The starting design is a 66-residue minibinder, modelled against the septum formation inhibitor Maf from Bacteroidota. Its first and third helices lie on a largely hydrophobic face of the target, while a strand near its C-terminus pairs with a target strand.

Target sequence: MFFSRTKDACNSSFLQCKRRNLTADTIVYFKGKVFNKPKNEQEALTMLSALSENTHTVFTAVALKYQGYSNTFYDSADVHFTKLSLQELQFYISNYKPFDKAGSYGVQDWLGYIGIESVKGSFYTVMGLPVHKVYQELKRINSFWA

Starting binder: MLSVRERAQEFARDFLGDDLYEEFMEIFEKNVSPKSDEEYLILFQLYFILFVASYVFKNGSIDVEN

Predicted complex (target, then binder):
């Protein structure tokens, strides 16, 4: 087991391994379905049409690793959209191209300004990182900061 | 033995990797003139989480080459 020290993020590259010290992954959950990143404009429109005038849950999972320490955790927030017209959704998709975002939107984008009526939970969890939990975890693993 | 400032720096370098650490330290040192080790650690901690959060919002992860 001579290579056990190189297993943090890679056990086969031998000399040029990456360690993934912090990863965040966001999904949108609505009516028993997981909405990931849309593959195209039509899928984005379908997702946003389903979320319009509804409440959905955003989950962001975090994996934090540092020098043998490892922790995975998540946070969630409920997001309510007001009713959004086809024209508003098409405008957003065309101008913001939200294909890299779970549920086809970013809370910080124009659609969030005009369409998100409420958020129950951390805004930053919806944005993609539960910063309040990450901060407390970083303080925990660095006792000299406490 | 490492000072408390050096321990914070060593953590940040190991966590971020050399390239991101240098970027972070340039921002931190440009904006901060701490008068004590306690003030240094508070400000380092705050700038560090801001840097980490900003980077992860854009990139999704912190990957370190080793």
């Amino acid at each position: 087991m001579f290579f056990s020290r190189t297993k943090d993020a890679c056990n086969s590259s031998f000399l040029q391994c990456k360690r993934r010290n912090l990863t965040a992954d966001t999904i949108v959950y609505f009516k028993g379905k997981v909405f990931n990143k849309p593959k195209n404009e039509q899928e984005a429109l379908t997702m946003l049409s389903a979320l319009s005038e509804n409440t959905h849950t955003v989950f962001t999972a975090v994996a934090l690793k540092y020098q043998g320490y490892s922790n995975t955790f998540y946070d969630s927030a409920d997001v309510h959209f007001t009713k959004l017209s086809l024209q508003e959704l098409q405008f957003y998709i065309s101008n913001y191209k939200p294909f890299d975002k779970a549920g086809s939107y970013g809370v910080q984008d124009w659609l969030g300004y005009i369409g998100i009526e409420s958020v129950k939970g951390s805004f930053y969890t919806v944005m993609g990182l539960p910063v309040h939990k990450v901060y407390q975890e970083l303080k925990r693993i660095n006792s000299f900061w406490a | 033995m490492l000072s408390v400032r050096e321990r914070a720096q060593e953590f940040a370098r190991d966590f971020l990797g050399d390239d991101l650490y240098e970027e972070f330290m340039e921002i931190f040192e440009k904006n901060v003139s701490p008068k004590s080790d306690e003030e240094y650690l508070i400000l380092f901690q705050l700038y560090f989480i801001l840097f980490v959060a900003s980077y992860v919002f854009k990139n999704g992860s912190i990957d370190v080459e080793n």

On the binder's first helix, F11 and F15 both meet target Y66. The third helix runs from binder F44, Q45 and F48, gathered around target W145, to binder V56 and F57, beside target L129. Binder residues G60 to N66 then follow the target's backbone from A24 to C17.

All the structures and binding effects described here are computed predictions, not measurements. Each mutant is made from the best design so far and compared with it.

## Mutant 1: F15->L

F15->L is predicted to impair binding. On the first helix, the binder's F15 rests against target N21, Y66 and L138. Leucine keeps the backbone hydrogen bond to N21 but gives up that packing. Binder F11 picks up target L138 and binder V64 picks up target N21, apparently without making up for the missing ring. F15 stays.

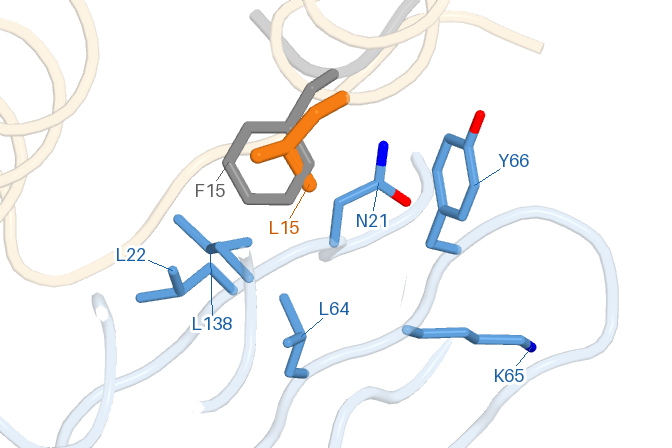
F15->L, with the old side chain in gray, the new one in orange, and target residues including N21, Y66 and L138 in blue. The close-ups each come from a single predicted structure, whose polar contacts are dashed; some don't hold up in repeat predictions, and the text doesn't count them.

## Mutant 2: Q45->K

The binder takes the swap Q45->K, and the predicted outcome is no real change in binding. Glutamine, on the third helix, hydrogen-bonds to target Y135 and touches W145. Lysine instead lies along target F144 and W145 and bonds to their backbone. This looks like an even trade of polar partners, and the swap is not kept.

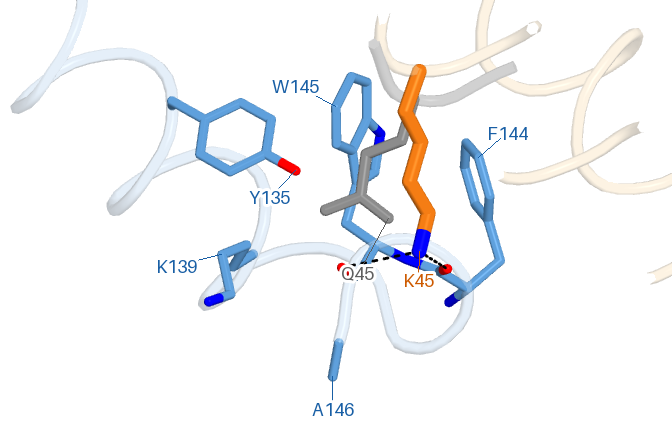
Q45->K beside target Y135, F144 and W145.

## Mutant 3: F15->M

With F15->M, binding is expected to be looser than in the best design so far. Methionine preserves the backbone hydrogen bond and the packing with target N21 and Y66, and it reaches target L64, but it loses L138. A flexible hydrophobic chain seems a poor substitute for a broad, rigid ring here, so the starting design stands.

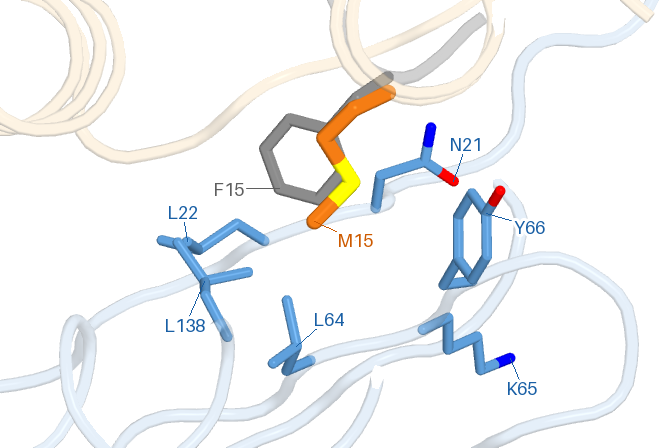
F15->M among target N21, L64, Y66 and L138.

## Mutant 4: F57->D

F57->D is predicted to weaken binding. At the end of the third helix, the binder's F57 nestles among target Y124, M127, G128, L129 and V131. Aspartate leaves that patch for a salt bridge with target K101 and a hydrogen bond to Q108. Polar contacts compete with water, and these likely cannot repay the loss of a buried ring. The swap is dropped.

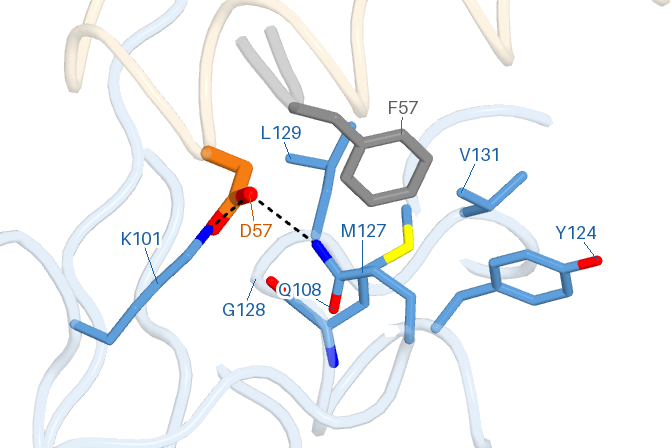
F57->D with target K101, Q108, Y124, M127 and L129.

## Mutant 5: I49->L

The third helix receives I49->L, and the computed result is a decline in binding. Both side chains touch target V131 and Y135, so the difference shows up nearby: binder Q45 loses its hydrogen bond to target Y135, and binder A53 parts from target V131. Moving the side chain's branch point may alter how the helix seats. I49 is retained.

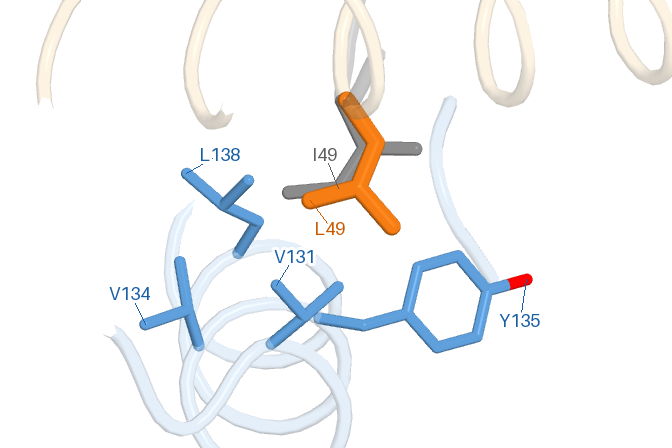
I49->L against target V131, V134, Y135 and L138.

## Mutant 6: F44->A

In predicted binding, F44->A is about level with the best design so far. The binder's F44 leans on target W145, whereas alanine only grazes target F144. Removing the ring costs little, which suggests that this third-helix contact carries little of the load. The starting design remains in place.

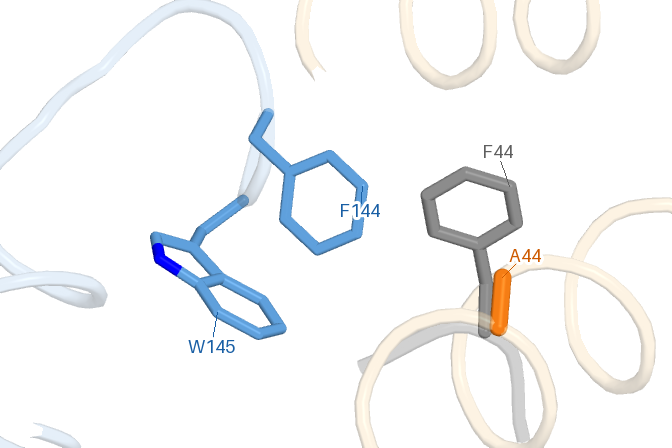
F44->A near target F144 and W145.

## Mutant 7: V56->F

V56->F is expected to hurt binding. Valine, late in the third helix, fits against target L22 and L129. Phenylalanine keeps both and extends to target T23 and A24, but binder G60 loses its backbone hydrogen bond with A24, and binder S61 no longer touches T23. The larger ring appears to crowd the start of the strand pairing, and it is not kept.

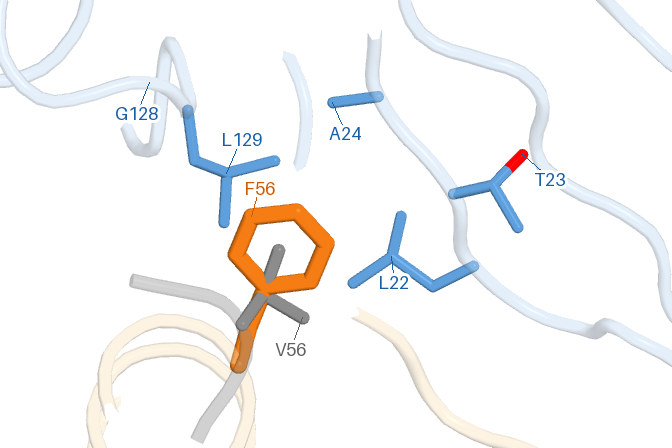
V56->F beside target L22, T23, A24 and L129.

## Mutant 8: F44->W

The swap is F44->W, and the predicted outcome is an improvement in binding. Tryptophan only brushes target W145, where phenylalanine sat against it, so its own contacts do not explain the gain. Next door, binder Q45 now touches target A146 and hydrogen-bonds to its backbone, hinting at an indirect benefit at the target's C-terminus. W44 is carried forward.

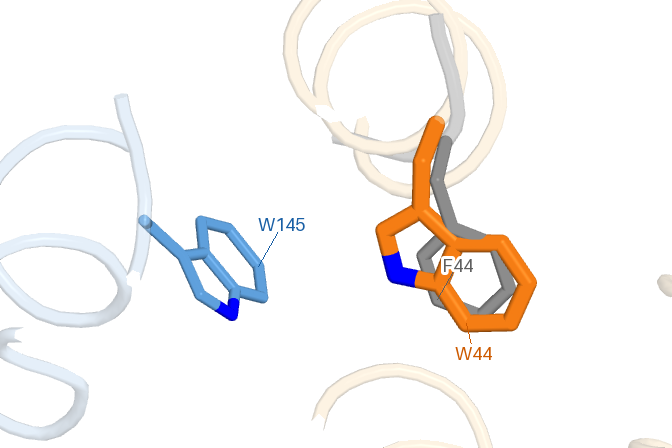
F44->W next to target W145.

## Mutant 9: F15->L

F15->L, now alongside W44, is predicted to bind more loosely than the best design so far. Leucine again gives up the packing with target N21, Y66 and L138, and binder Q45 also loses its new hold on target A146. The ring seems to matter in either background, so F15 stays.

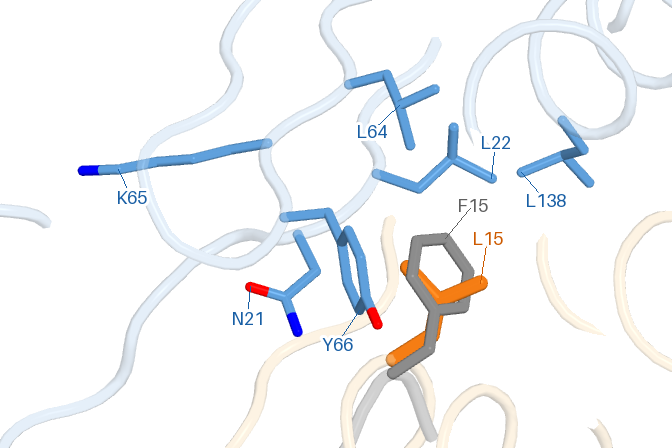
F15->L with target N21, Y66 and L138 around it.

## Mutant 10: I62->Y

I62->Y is predicted to impair binding severely. The binder's I62 sits in the paired strand, making backbone hydrogen bonds with target N21 and L22 while its side chain rests on L22. The tyrosine mutant cannot be placed reliably, so there are no new contacts to read. Its long ring may be too bulky for the site, and the swap is discarded.

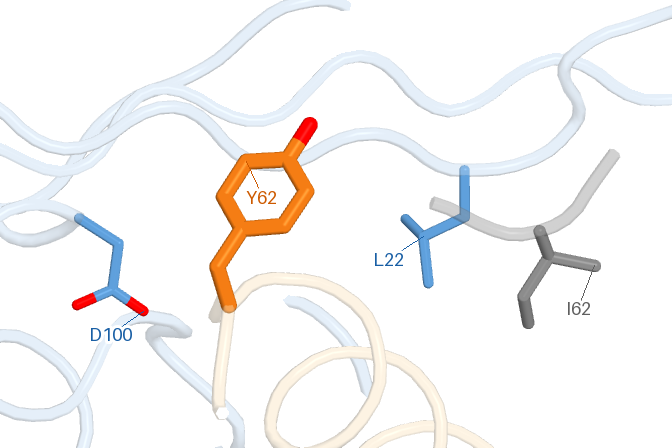
I62->Y laid onto the earlier design's pose, with target L22 and D100.

## Mutant 11: I62->E

The same position takes I62->E, and the computed outcome is a steep decline in binding. Again, no trustworthy arrangement of the complex emerges. Glutamate would put a charge beside the target's hydrophobic L22, and like tyrosine it lacks isoleucine's compact, beta-branched shape. That shape may be what the site needs, and I62 remains.

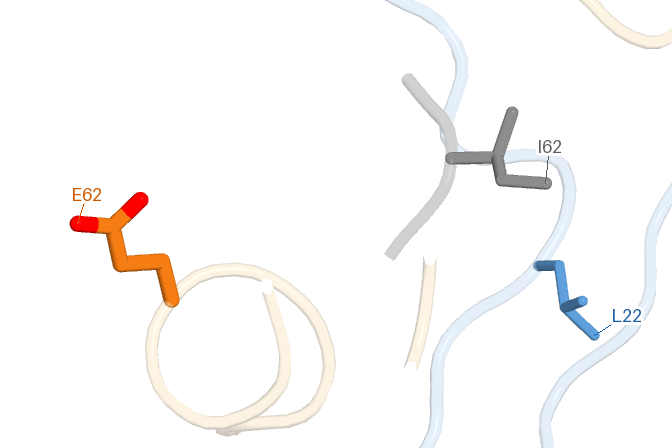
I62->E laid onto the earlier design's pose, beside target L22.

## Mutant 12: Q45->E

With Q45->E, binding is expected to be far looser than in the best design so far. The binder's Q45 hydrogen-bonds to target Y135 and the backbone of A146; with glutamate, the binder's placement is too uncertain to assign contacts. A carboxylate cannot donate hydrogen bonds as an amide does, and the target's nearby C-terminus may repel it. The swap is dropped.

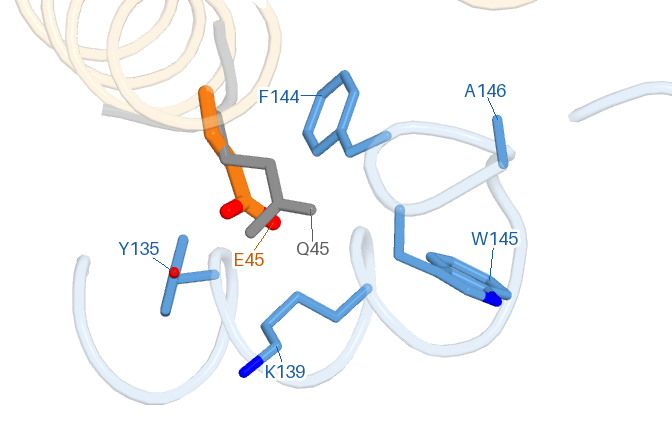
Q45->E near target Y135, W145 and A146.

## Mutant 13: Q45->K

Q45->K, this time with W44 present, is predicted to improve binding. Lysine gives up glutamine's links to target Y135 and A146, stays against W145 and hydrogen-bonds to its backbone. On the first helix, binder D14 trades a hydrogen bond to target Q67 for a salt bridge with target R19.

A positive charge plausibly suits the end of the target chain. Yet the same swap was neutral beside F44, so its benefit appears to depend on its neighbour. K45 joins W44 in the best design so far.

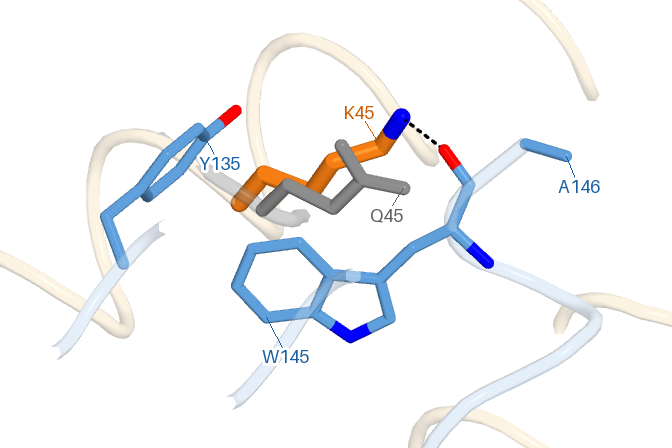
Q45->K with target Y135, W145 and A146.

## Mutant 14: I49->L

I49->L is made in the updated binder, and the predicted result is a large drop in binding. Isoleucine touches target V131 and Y135, while leucine now shifts to Y135 and W145. Binder A53 again loses target V131, and binder F15 loses target L138. Both leucine mutants suggest that shape matters here as well as hydrophobicity. I49 stays.

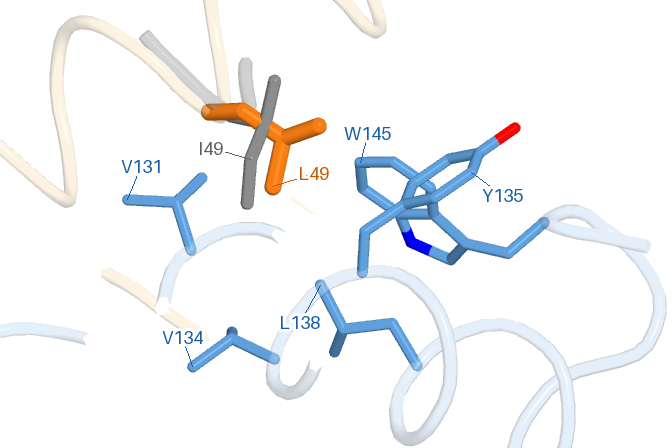
I49->L among target V131, Y135, L138 and W145.

## Mutant 15: D63->V

With D63->V, predicted binding is tighter than in the best design so far. In the binder's strand, aspartate forms a salt bridge with target R20. Valine forfeits it but lies against both K18 and R20 of the target, whose long side chains offer nonpolar stems. Valine also favors strand geometry much more than aspartate does, which may steady the pairing. V63 is carried forward.

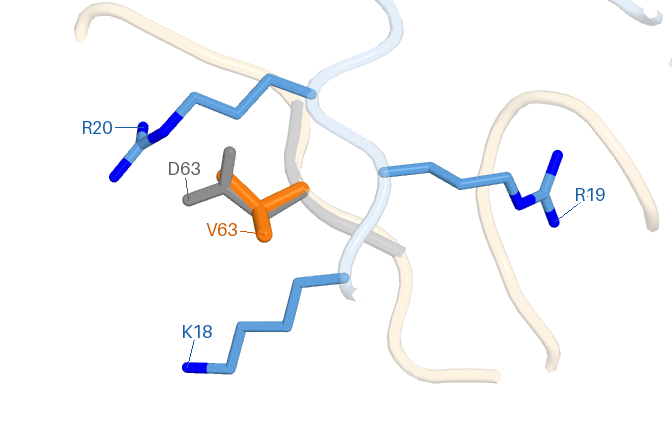
D63->V alongside target K18, R19 and R20.

## Mutant 16: Y21->F

Y21->F is expected to make no real difference to binding. This position lies on the binder's second helix, and neither side chain makes lasting contact with the target. Removing the hydroxyl presumably leaves the interface alone, and the swap is not kept.

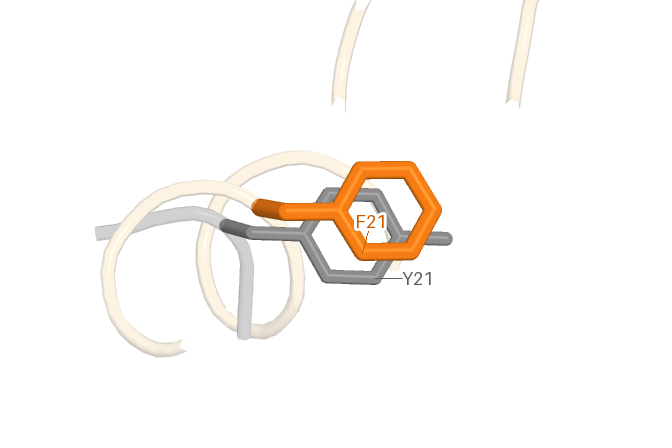
Y21->F, with no target residue close enough to be drawn.

## The final design and what this target wants

The best design overall is F44->W + Q45->K + D63->V. It is predicted to bind far better than the start, and its interface is modelled with confidence.

Final binder: MLSVRERAQEFARDFLGDDLYEEFMEIFEKNVSPKSDEEYLILWKLYFILFVASYVFKNGSIVVEN

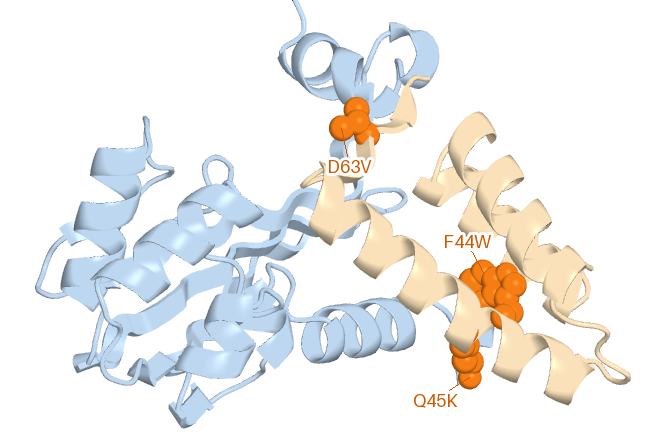
The whole final complex, with the target in pale blue, the binder in pale orange and the side chains that differ from the start as orange spheres.

The predictions favor a closely fitted hydrophobic core. That means an aromatic ring at binder position 15 against target N21 and L138, another at binder 57 in the patch around target Y124 and L129, isoleucine at binder 49 against target V131 and Y135, and a small valine at binder 56. Along the binder's strand they favor beta-branched residues, with I62 on target L22 and V63 across target K18 and R20. Near the target's C-terminus they prefer binder W44 together with K45, a positively charged hydrogen-bond donor.

In the binder, the predictions argue against trading away the rings at 15 and 57, adding bulk at 56 or 62, placing an acid at 45, 57 or 62, and treating leucine as interchangeable with isoleucine at 49.